Side-chain recognition on a winged helix-turn-helix protein

The surface covered by the binder in this study runs across helices, strands and connecting loops of its target, a winged helix-turn-helix domain-containing protein. The binder is an 88-residue miniprotein. Its structures and binding effects, however plausible, are all computed predictions, and none has been measured.

Target sequence: MSEIPVIKTRRKGRIHTQSMLIPSEGMVSQALWAAPPARLSDLGTIRQALATEYGADACCPVTVQRHLVEISKCGKAPYWRVVDPERPFARRMEGGAELIRQRLNDERANADQRKASSNSAS

Starting binder sequence: NFFEAKGYVEISDEEFELLKMMSEDEKEEKAKELGVSSSKAKFYGEILNKYPKFDKKEFKYYLADPLSKKDRKIIRRILKKILEEFEQ

Predicted complex (target, then binder):
Amino acid sequence: MSEIPVIKTRRKGRIHTQSMLIPSEGMVSQALWAAPPARLSDLGTIRQALATEYGADACCPVTVQRHLVEISKCGKAPYWRVVDPERPFARRMEGGAELIRQRLNDERANADQRKASSNSAS
Amino acid sequence: NFFEAKGYVEISDEEFELLKMMSEDEKEEKAKELGVSSSKAKFYGEILNKYPKFDKKEFKYYLADPLSKKDRKIIRRILKKILEEFEQ
Repeated sequence: MSEIPVIKTRRKGRIHTQSMLIPSEGMVSQALWAAPPARLSDLGTIRQALATEYGADACCPVTVQRHLVEISKCGKAPYWRVVDPERPFARRMEGGAELIRQRLNDERANADQRKASSNSAS
Repeated sequence: NFFEAKGYVEISDEEFELLKMMSEDEKEEKAKELGVSSSKAKFYGEILNKYPKFDKKEFKYYLADPLSKKDRKIIRRILKKILEEFEQ
């Protein structure tokens, strides 16, 4: 279920080092569920939030992208909240950019329906 | 590709994200590892540090500057070294 985080140290220039989180698929999935529905969040912001949560300076972008591809195939978590359908990476997702747009639109329609029902109930 | 014929270097999403994560100094140091002169290394570091172009028509990212055939080959080797560092 939960996985132990891997943090690696890499050299950053001649005299500095950087710790880098190698996130598990579960950690990425959890971050996706925490992202606001009906919106496209910046993937870089999500990576930094993961790094901060686990006490690393940065989060490996290659590992995150690989996990997002796998998450899209199994439908485990809402990857469409962080994968921009207008960028080439979206084409690596199961169903491509069009499925991302559809999922975001579905979430927006759901949010609008809840708003309309609330207005009617008052 | 029209951009490749004009001397622009295509980069992948992975390469774009890795370049954003790196400082200009890191990019220059990667170039130095290939044995190029210090001035060439600085030049390549500057090229790799510019925000890439997005071509909506081809749906691709390109480095911001057109480059000679020789410089494009060297840039591809630098990008390969960068990607290999992060693929573990």

Each candidate carries one substitution and is compared with the reference, the best design up to that point. The starting design, which the modelling cannot place reliably on the target, is the first reference.

The first candidate, Leu18Val, shortens a hydrophobic side chain in helix 2 of the binder, where no contacts can yet be assigned. Next to the reference, this variant is predicted to bind the target worse. Its placement is also uncertain, so contacts cannot explain the decline. Leu18 stays.

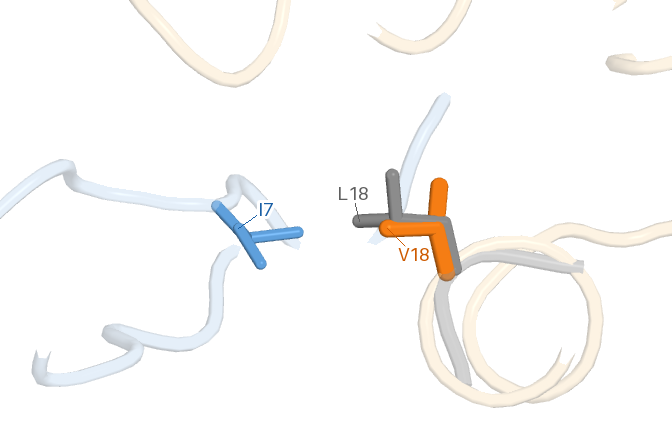
Leu18Val near target Ile7, with the old binder laid onto the new pose; in the close-ups the old side chain is gray, the new one orange and the target's residues blue. The close-ups each come from a single predicted structure, whose polar contacts are dashed; the text follows the consensus of the predictions, so the two can differ.

Phe59Glu exchanges an aromatic ring in the binder's strand 2, likewise without known partners, for an acid. Against the target, the variant performs on par with the reference in the prediction. No dependable binding arrangement emerges, and the substitution is not kept.

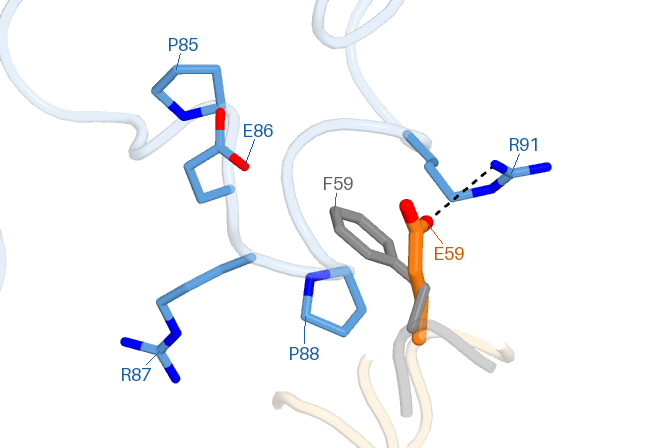
Phe59Glu with target Pro85, Glu86, Arg87, Pro88 and Arg91.

Phe59Lys puts a positive charge in place of the same ring. It seems to enhance the predicted affinity. The binder now has a defined position, in which Lys59 forms a salt bridge with target Glu86, although it also lies near the like charge of target Arg101. Neither phenylalanine nor glutamate could pair with Glu86 in this way, which may explain the difference. This candidate becomes the reference.

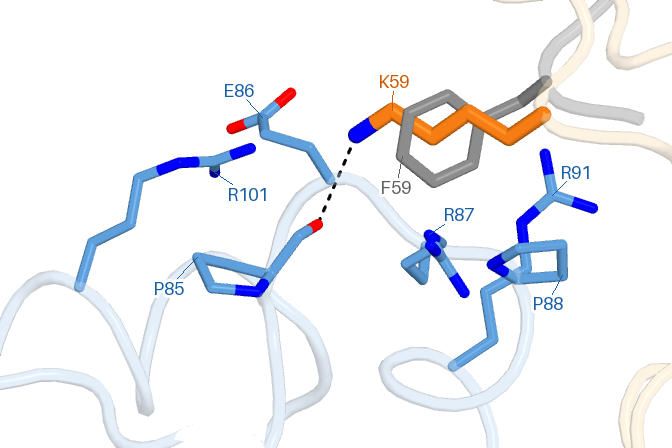
Phe59Lys with target Pro85, Glu86, Arg87, Pro88, Arg91 and Arg101.

Met21Phe alters a helix 2 residue that rests against target Pro61 and hydrogen-bonds through its backbone to target Lys12. Next to the reference, the variant is predicted to bind better. The ring lies across target Met20, Ala58 and Pro61, and the bond to Lys12 is gone. Elsewhere, binder Lys59 gains contact with target Arg91, while binder Glu17 leaves Pro61. A broad, rigid ring probably covers this nonpolar patch more effectively than a flexible chain. Phe21 is carried forward.

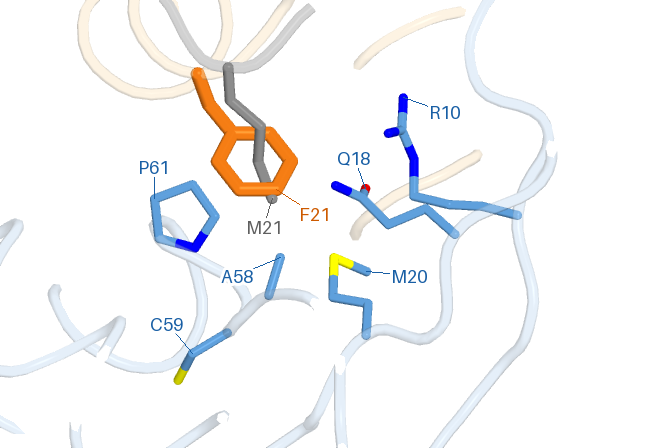
Met21Phe with target Arg10, Gln18, Met20, Ala58, Cys59 and Pro61.

Glu17Asp removes a methylene group one helical turn away, from an acid that pairs with target Arg47 and leans on target Gln65. The modelled variant performs better than the reference. Asp17 keeps the salt bridge to Arg47, adds one to target Arg87 and hydrogen-bonds to Gln65. The backbone of binder Asp13 and Glu14 also bonds to Gln65, and binder Leu83 meets target Val62. The shorter acid may let the helix settle closer without giving up its charge. Asp17 joins the reference.

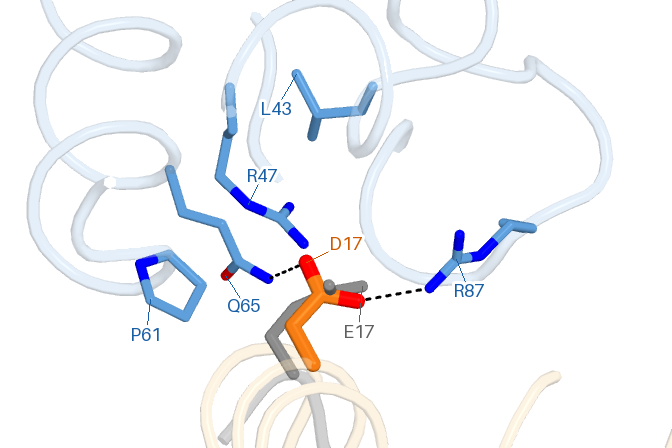
Glu17Asp with target Leu43, Arg47, Pro61, Gln65 and Arg87.

Glu58Trp places a large aromatic group on a binder loop residue whose backbone hydrogen-bonds to target Arg91. The substitution seems to diminish the computed affinity. Trp58 finds no lasting partner, and the links from binder Glu14 to target Gln65 and binder Leu83 to target Val62 disappear. Even a backbone contact can depend on the side chain, perhaps here through the shape of the loop or the acid's attraction to the arginine. Glu58 is retained.

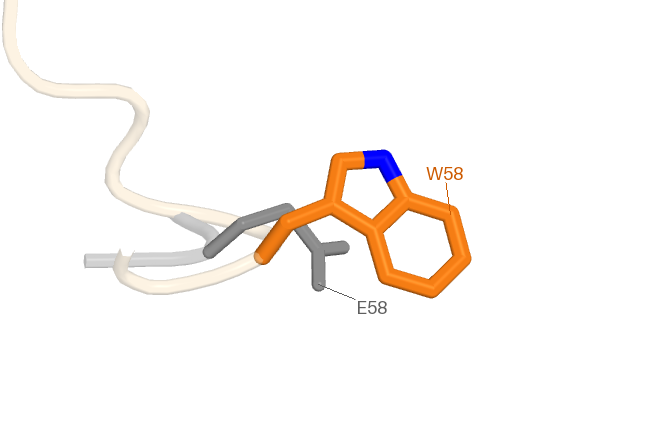
Glu58Trp, with no target residue close enough to be drawn.

Glu14Tyr replaces a helix 2 acid that lies against target Val62 and Arg66, forms salt bridges with target Arg66 and Arg92, and bonds through its backbone to target Gln65. Next to the reference, the variant is predicted to bind far worse. Tyrosine makes contact with Val62, Gln65 and Arg66, but the salt bridges and backbone bond are lost. Binder Asp13 also lets go of target Pro88 and Phe89, and binder Glu58 of target Arg91. Surface contact apparently cannot replace a negative charge between arginines, and Glu14 stays.

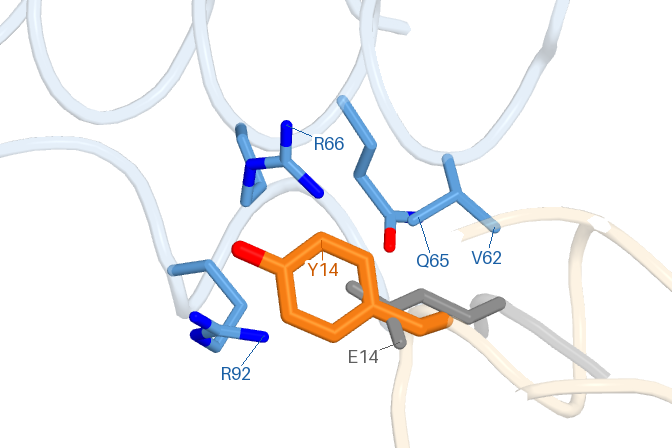
Glu14Tyr with target Val62, Gln65, Arg66 and Arg92.

Phe86Tyr adds a hydroxyl to a ring in the binder's helix 5 that sits against target Arg10, Met20, Cys60 and Val62. The variant performs far worse than the reference in the prediction. Tyr86 keeps those neighbours and even gains a hydrogen bond to Arg10. However, binder Glu26 loses its salt bridge to target Lys12, and the backbone bonds from binder Glu14 and Glu58 break. Accommodating the hydroxyl may nudge the whole binder out of alignment, so that a local gain is paid for elsewhere. Phe86 is kept.

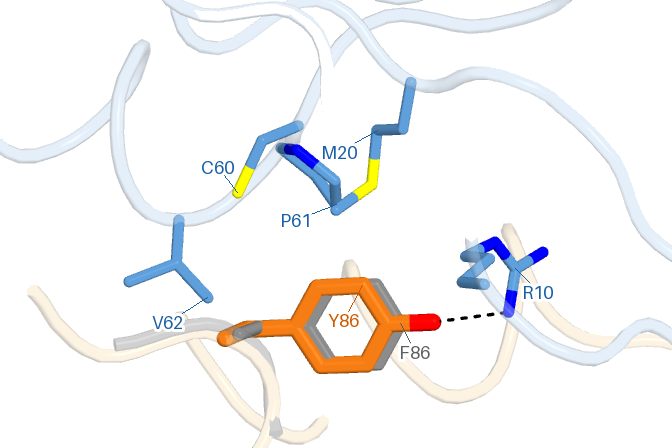
Phe86Tyr with target Arg10, Met20, Cys60, Pro61 and Val62.

Leu83Ile moves the branch point of a helix 5 side chain that touches target Val62. It seems to lower the predicted affinity. Ile83 only grazes target Arg66, and binder Asp17 loses its salt bridge to target Arg87. The two side chains are equal in size, so shape is the likely cause: branching next to the backbone changes the reach and is somewhat less favorable in a helix. Leu83 remains.

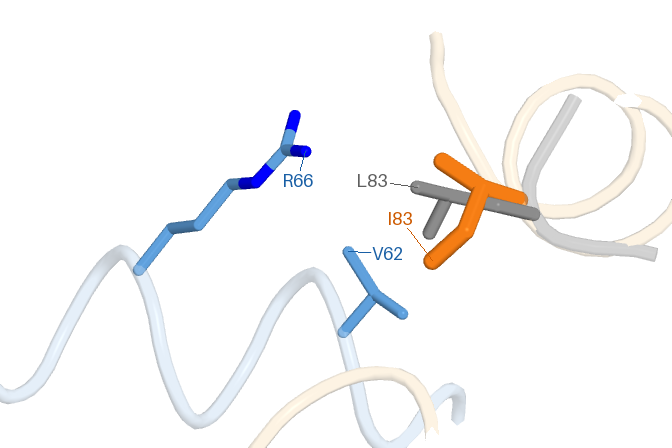
Leu83Ile with target Val62 and Arg66.

Glu14Ala trims to a methyl group the acid that pairs with target Arg66 and Arg92. Next to the reference, the variant is expected to bind far worse. Ala14 makes only faint contact with target Val62 and Gln65. Binder Glu87 separates from Arg66, binder Leu83 leaves Val62, and binder Lys32 comes near the like charge of target Arg14. Since a large and a small neutral residue both fare badly at position 14, the missing carboxylate is the simplest explanation. The reference is unchanged.

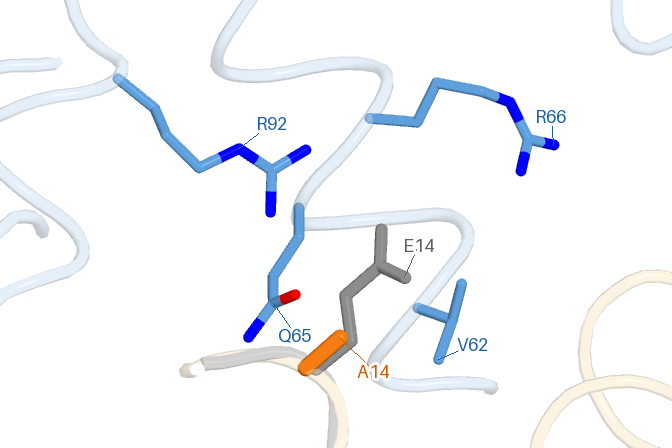
Glu14Ala with target Val62, Gln65, Arg66 and Arg92.

Glu87Arg reverses the charge of a helix 5 residue that lies along target Arg66 and forms a salt bridge with it. Against the target, the modelled variant performs worse than the reference. The new arginine just brushes target Val62, and binder Glu14 loses its hold on Val62 and its salt bridges to Arg66 and Arg92. Glu14 and Glu87 appear to work together around Arg66, so a positive charge at one probably unsettles the other. Glu87 stays.

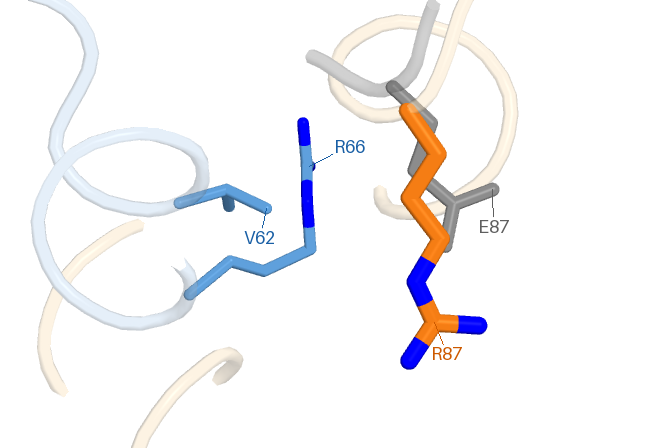
Glu87Arg with target Val62 and Arg66.

Leu83Trp greatly enlarges the side chain that meets target Val62. It seems to diminish the predicted affinity sharply. Trp83 touches Val62 and target Gln65, but the binder shifts on the surface. Binder Glu14 picks up target Arg47 and Pro61, and binder Phe21 reaches target Arg10, while binder Asp13 loses Gln65, Pro88 and Phe89. The indole is probably too bulky for the original arrangement, and the new contacts do not compensate. Leucine is again retained.

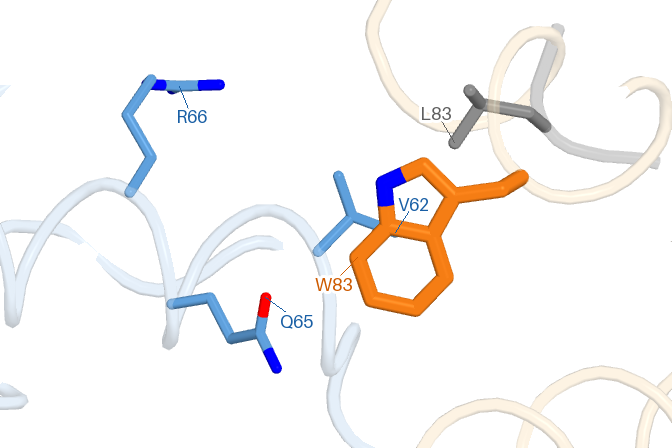
Leu83Trp with target Val62, Gln65 and Arg66.

Asp17Asn converts to an amide the acid that pairs with target Arg47 and Arg87 and hydrogen-bonds to target Gln65. Next to the reference, the variant is predicted to bind far worse. Asn17 has only glancing contact with target Pro61 and Gln65. The backbone bonds from binder Asp13 and Glu14 to Gln65 vanish, as does the pairing of binder Glu26 with target Lys12. Asparagine is nearly the same size as aspartate, so together with the glutamate result this suggests that the site needs both charge and short reach. Asp17 is kept.

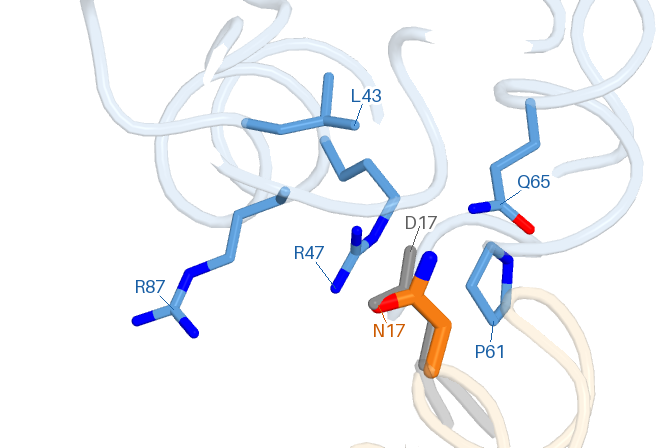
Asp17Asn with target Leu43, Arg47, Pro61, Gln65 and Arg87.

Phe21Met restores the starting residue in place of the ring that covers target Met20, Ala58 and Pro61. The variant performs far worse than the reference in the prediction. Methionine touches target Arg10, Met20 and Pro61 but misses Ala58. Binder Asp17 gains contact with Pro61, whereas binder Leu83 and Phe86 both leave target Val62, and the Glu26 salt bridge to target Lys12 breaks. The ring thus appears to help seat other parts of the binder as well, and it stays.

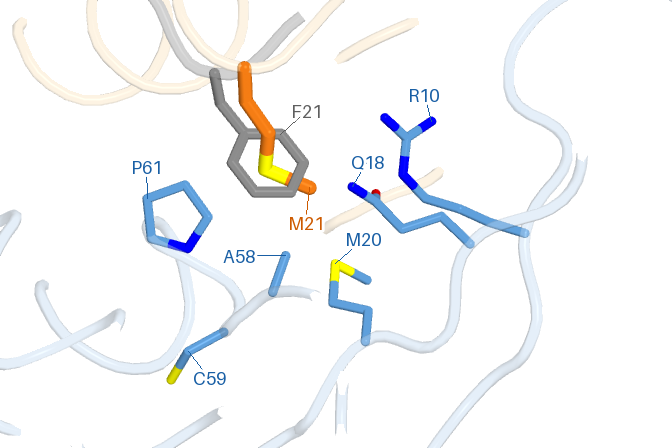
Phe21Met with target Arg10, Gln18, Met20, Ala58, Cys59 and Pro61.

Phe21His offers the same patch a smaller, polar ring. This seems to reduce the computed affinity greatly. The binder can no longer be placed reliably, so individual contacts cannot be read. A flat ring alone is apparently insufficient, perhaps because histidine's nitrogens are costly to bury against nonpolar groups. The substitution is discarded.

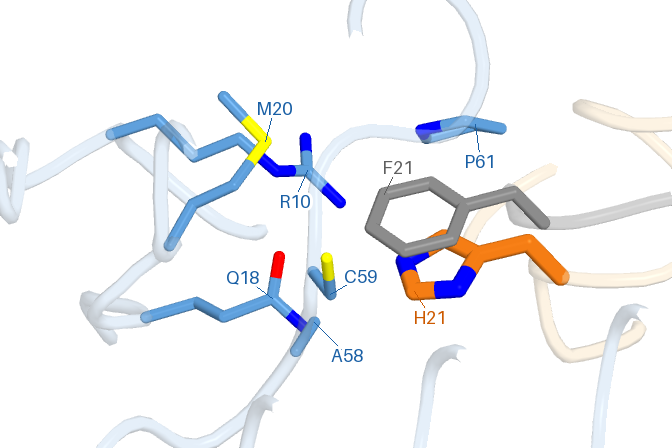
Phe21His with target Arg10, Gln18, Met20, Ala58, Cys59 and Pro61.

Phe21Gln sets a flexible amide in place of the ring on Met20, Ala58 and Pro61 of the target. Next to the reference, the variant is predicted to bind far worse, and its position too is unresolved. The series is consistent with a need for both hydrophobicity and breadth: methionine supplies mainly the first, and the two polar residues lack it. Phe21 remains.

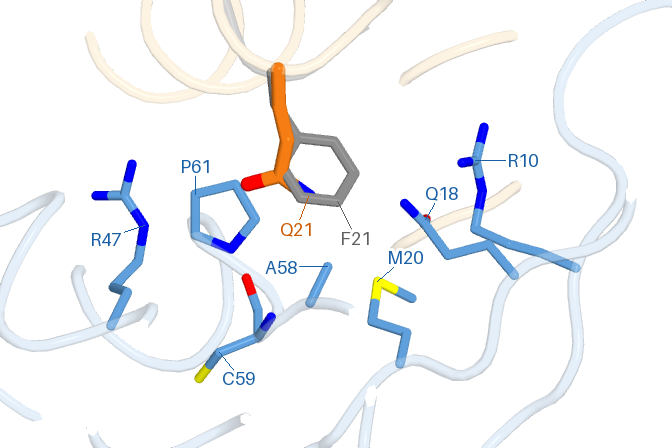
Phe21Gln with target Arg10, Gln18, Met20, Arg47, Ala58, Cys59 and Pro61.

Phe54Leu exchanges a ring in the binder's strand 1, in contact with target Pro88, for a smaller aliphatic group. Against the target, the modelled variant performs better than the reference. Leu54 still touches Pro88, and binder Lys59 now reaches that proline too and is no longer close to target Arg101. Binder Leu83 loses contact with target Val62. The smaller residue may leave Lys59 room for a more favorable position, outweighing that loss. Leu54 is adopted.

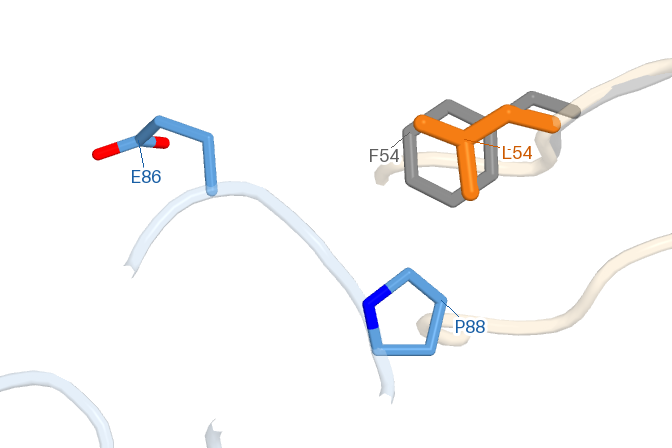
Phe54Leu with target Glu86 and Pro88.

The best design overall combines Glu17Asp, Met21Phe, Phe54Leu and Phe59Lys. It is predicted to bind far better than the starting design, with a well-defined interface.

Final binder sequence: NFFEAKGYVEISDEEFDLLKFMSEDEKEEKAKELGVSSSKAKFYGEILNKYPKLDKKEKKYYLADPLSKKDRKIIRRILKKILEEFEQ

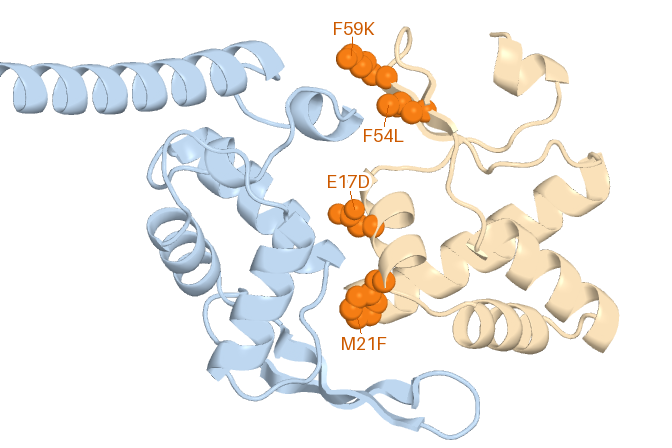
The whole final complex, with the target pale blue, the binder pale orange and the side chains that differ from the start as orange spheres.

On this target, the predictions favor a binder that covers a nonpolar patch and meets the surrounding basic residues with acids. The patch is best served by phenylalanine at binder position 21, over target Met20, Ala58 and Pro61, and at 86, against Arg10, Met20, Cys60 and Val62. Binder Leu18 adds contact with Pro61 and Val62. The preferred acids are a short aspartate at 17, facing target Arg47 and Gln65, glutamate at 14 for Arg66 and Arg92, and glutamate at 87 for Arg66. Binder Glu26 and Glu85 also pair with target Arg10, and Glu26 with Lys12, although neither is varied here.

Around target Pro88, the predictions favor leucine at binder position 54 and lysine at 59, which ends up against Pro88 and Arg91, supported by contacts from binder Asp13, Glu58 and Tyr61. Leucine is also preferred at 83, even though it has no steady target contact in the final model. The changes to avoid are neutralizing the acids at 14 and 17, reversing the charge at 87, putting polar or flexible side chains at 21, adding a hydroxyl at 86, and introducing tryptophan at 58 or 83 or a β-branched residue at 18 or 83.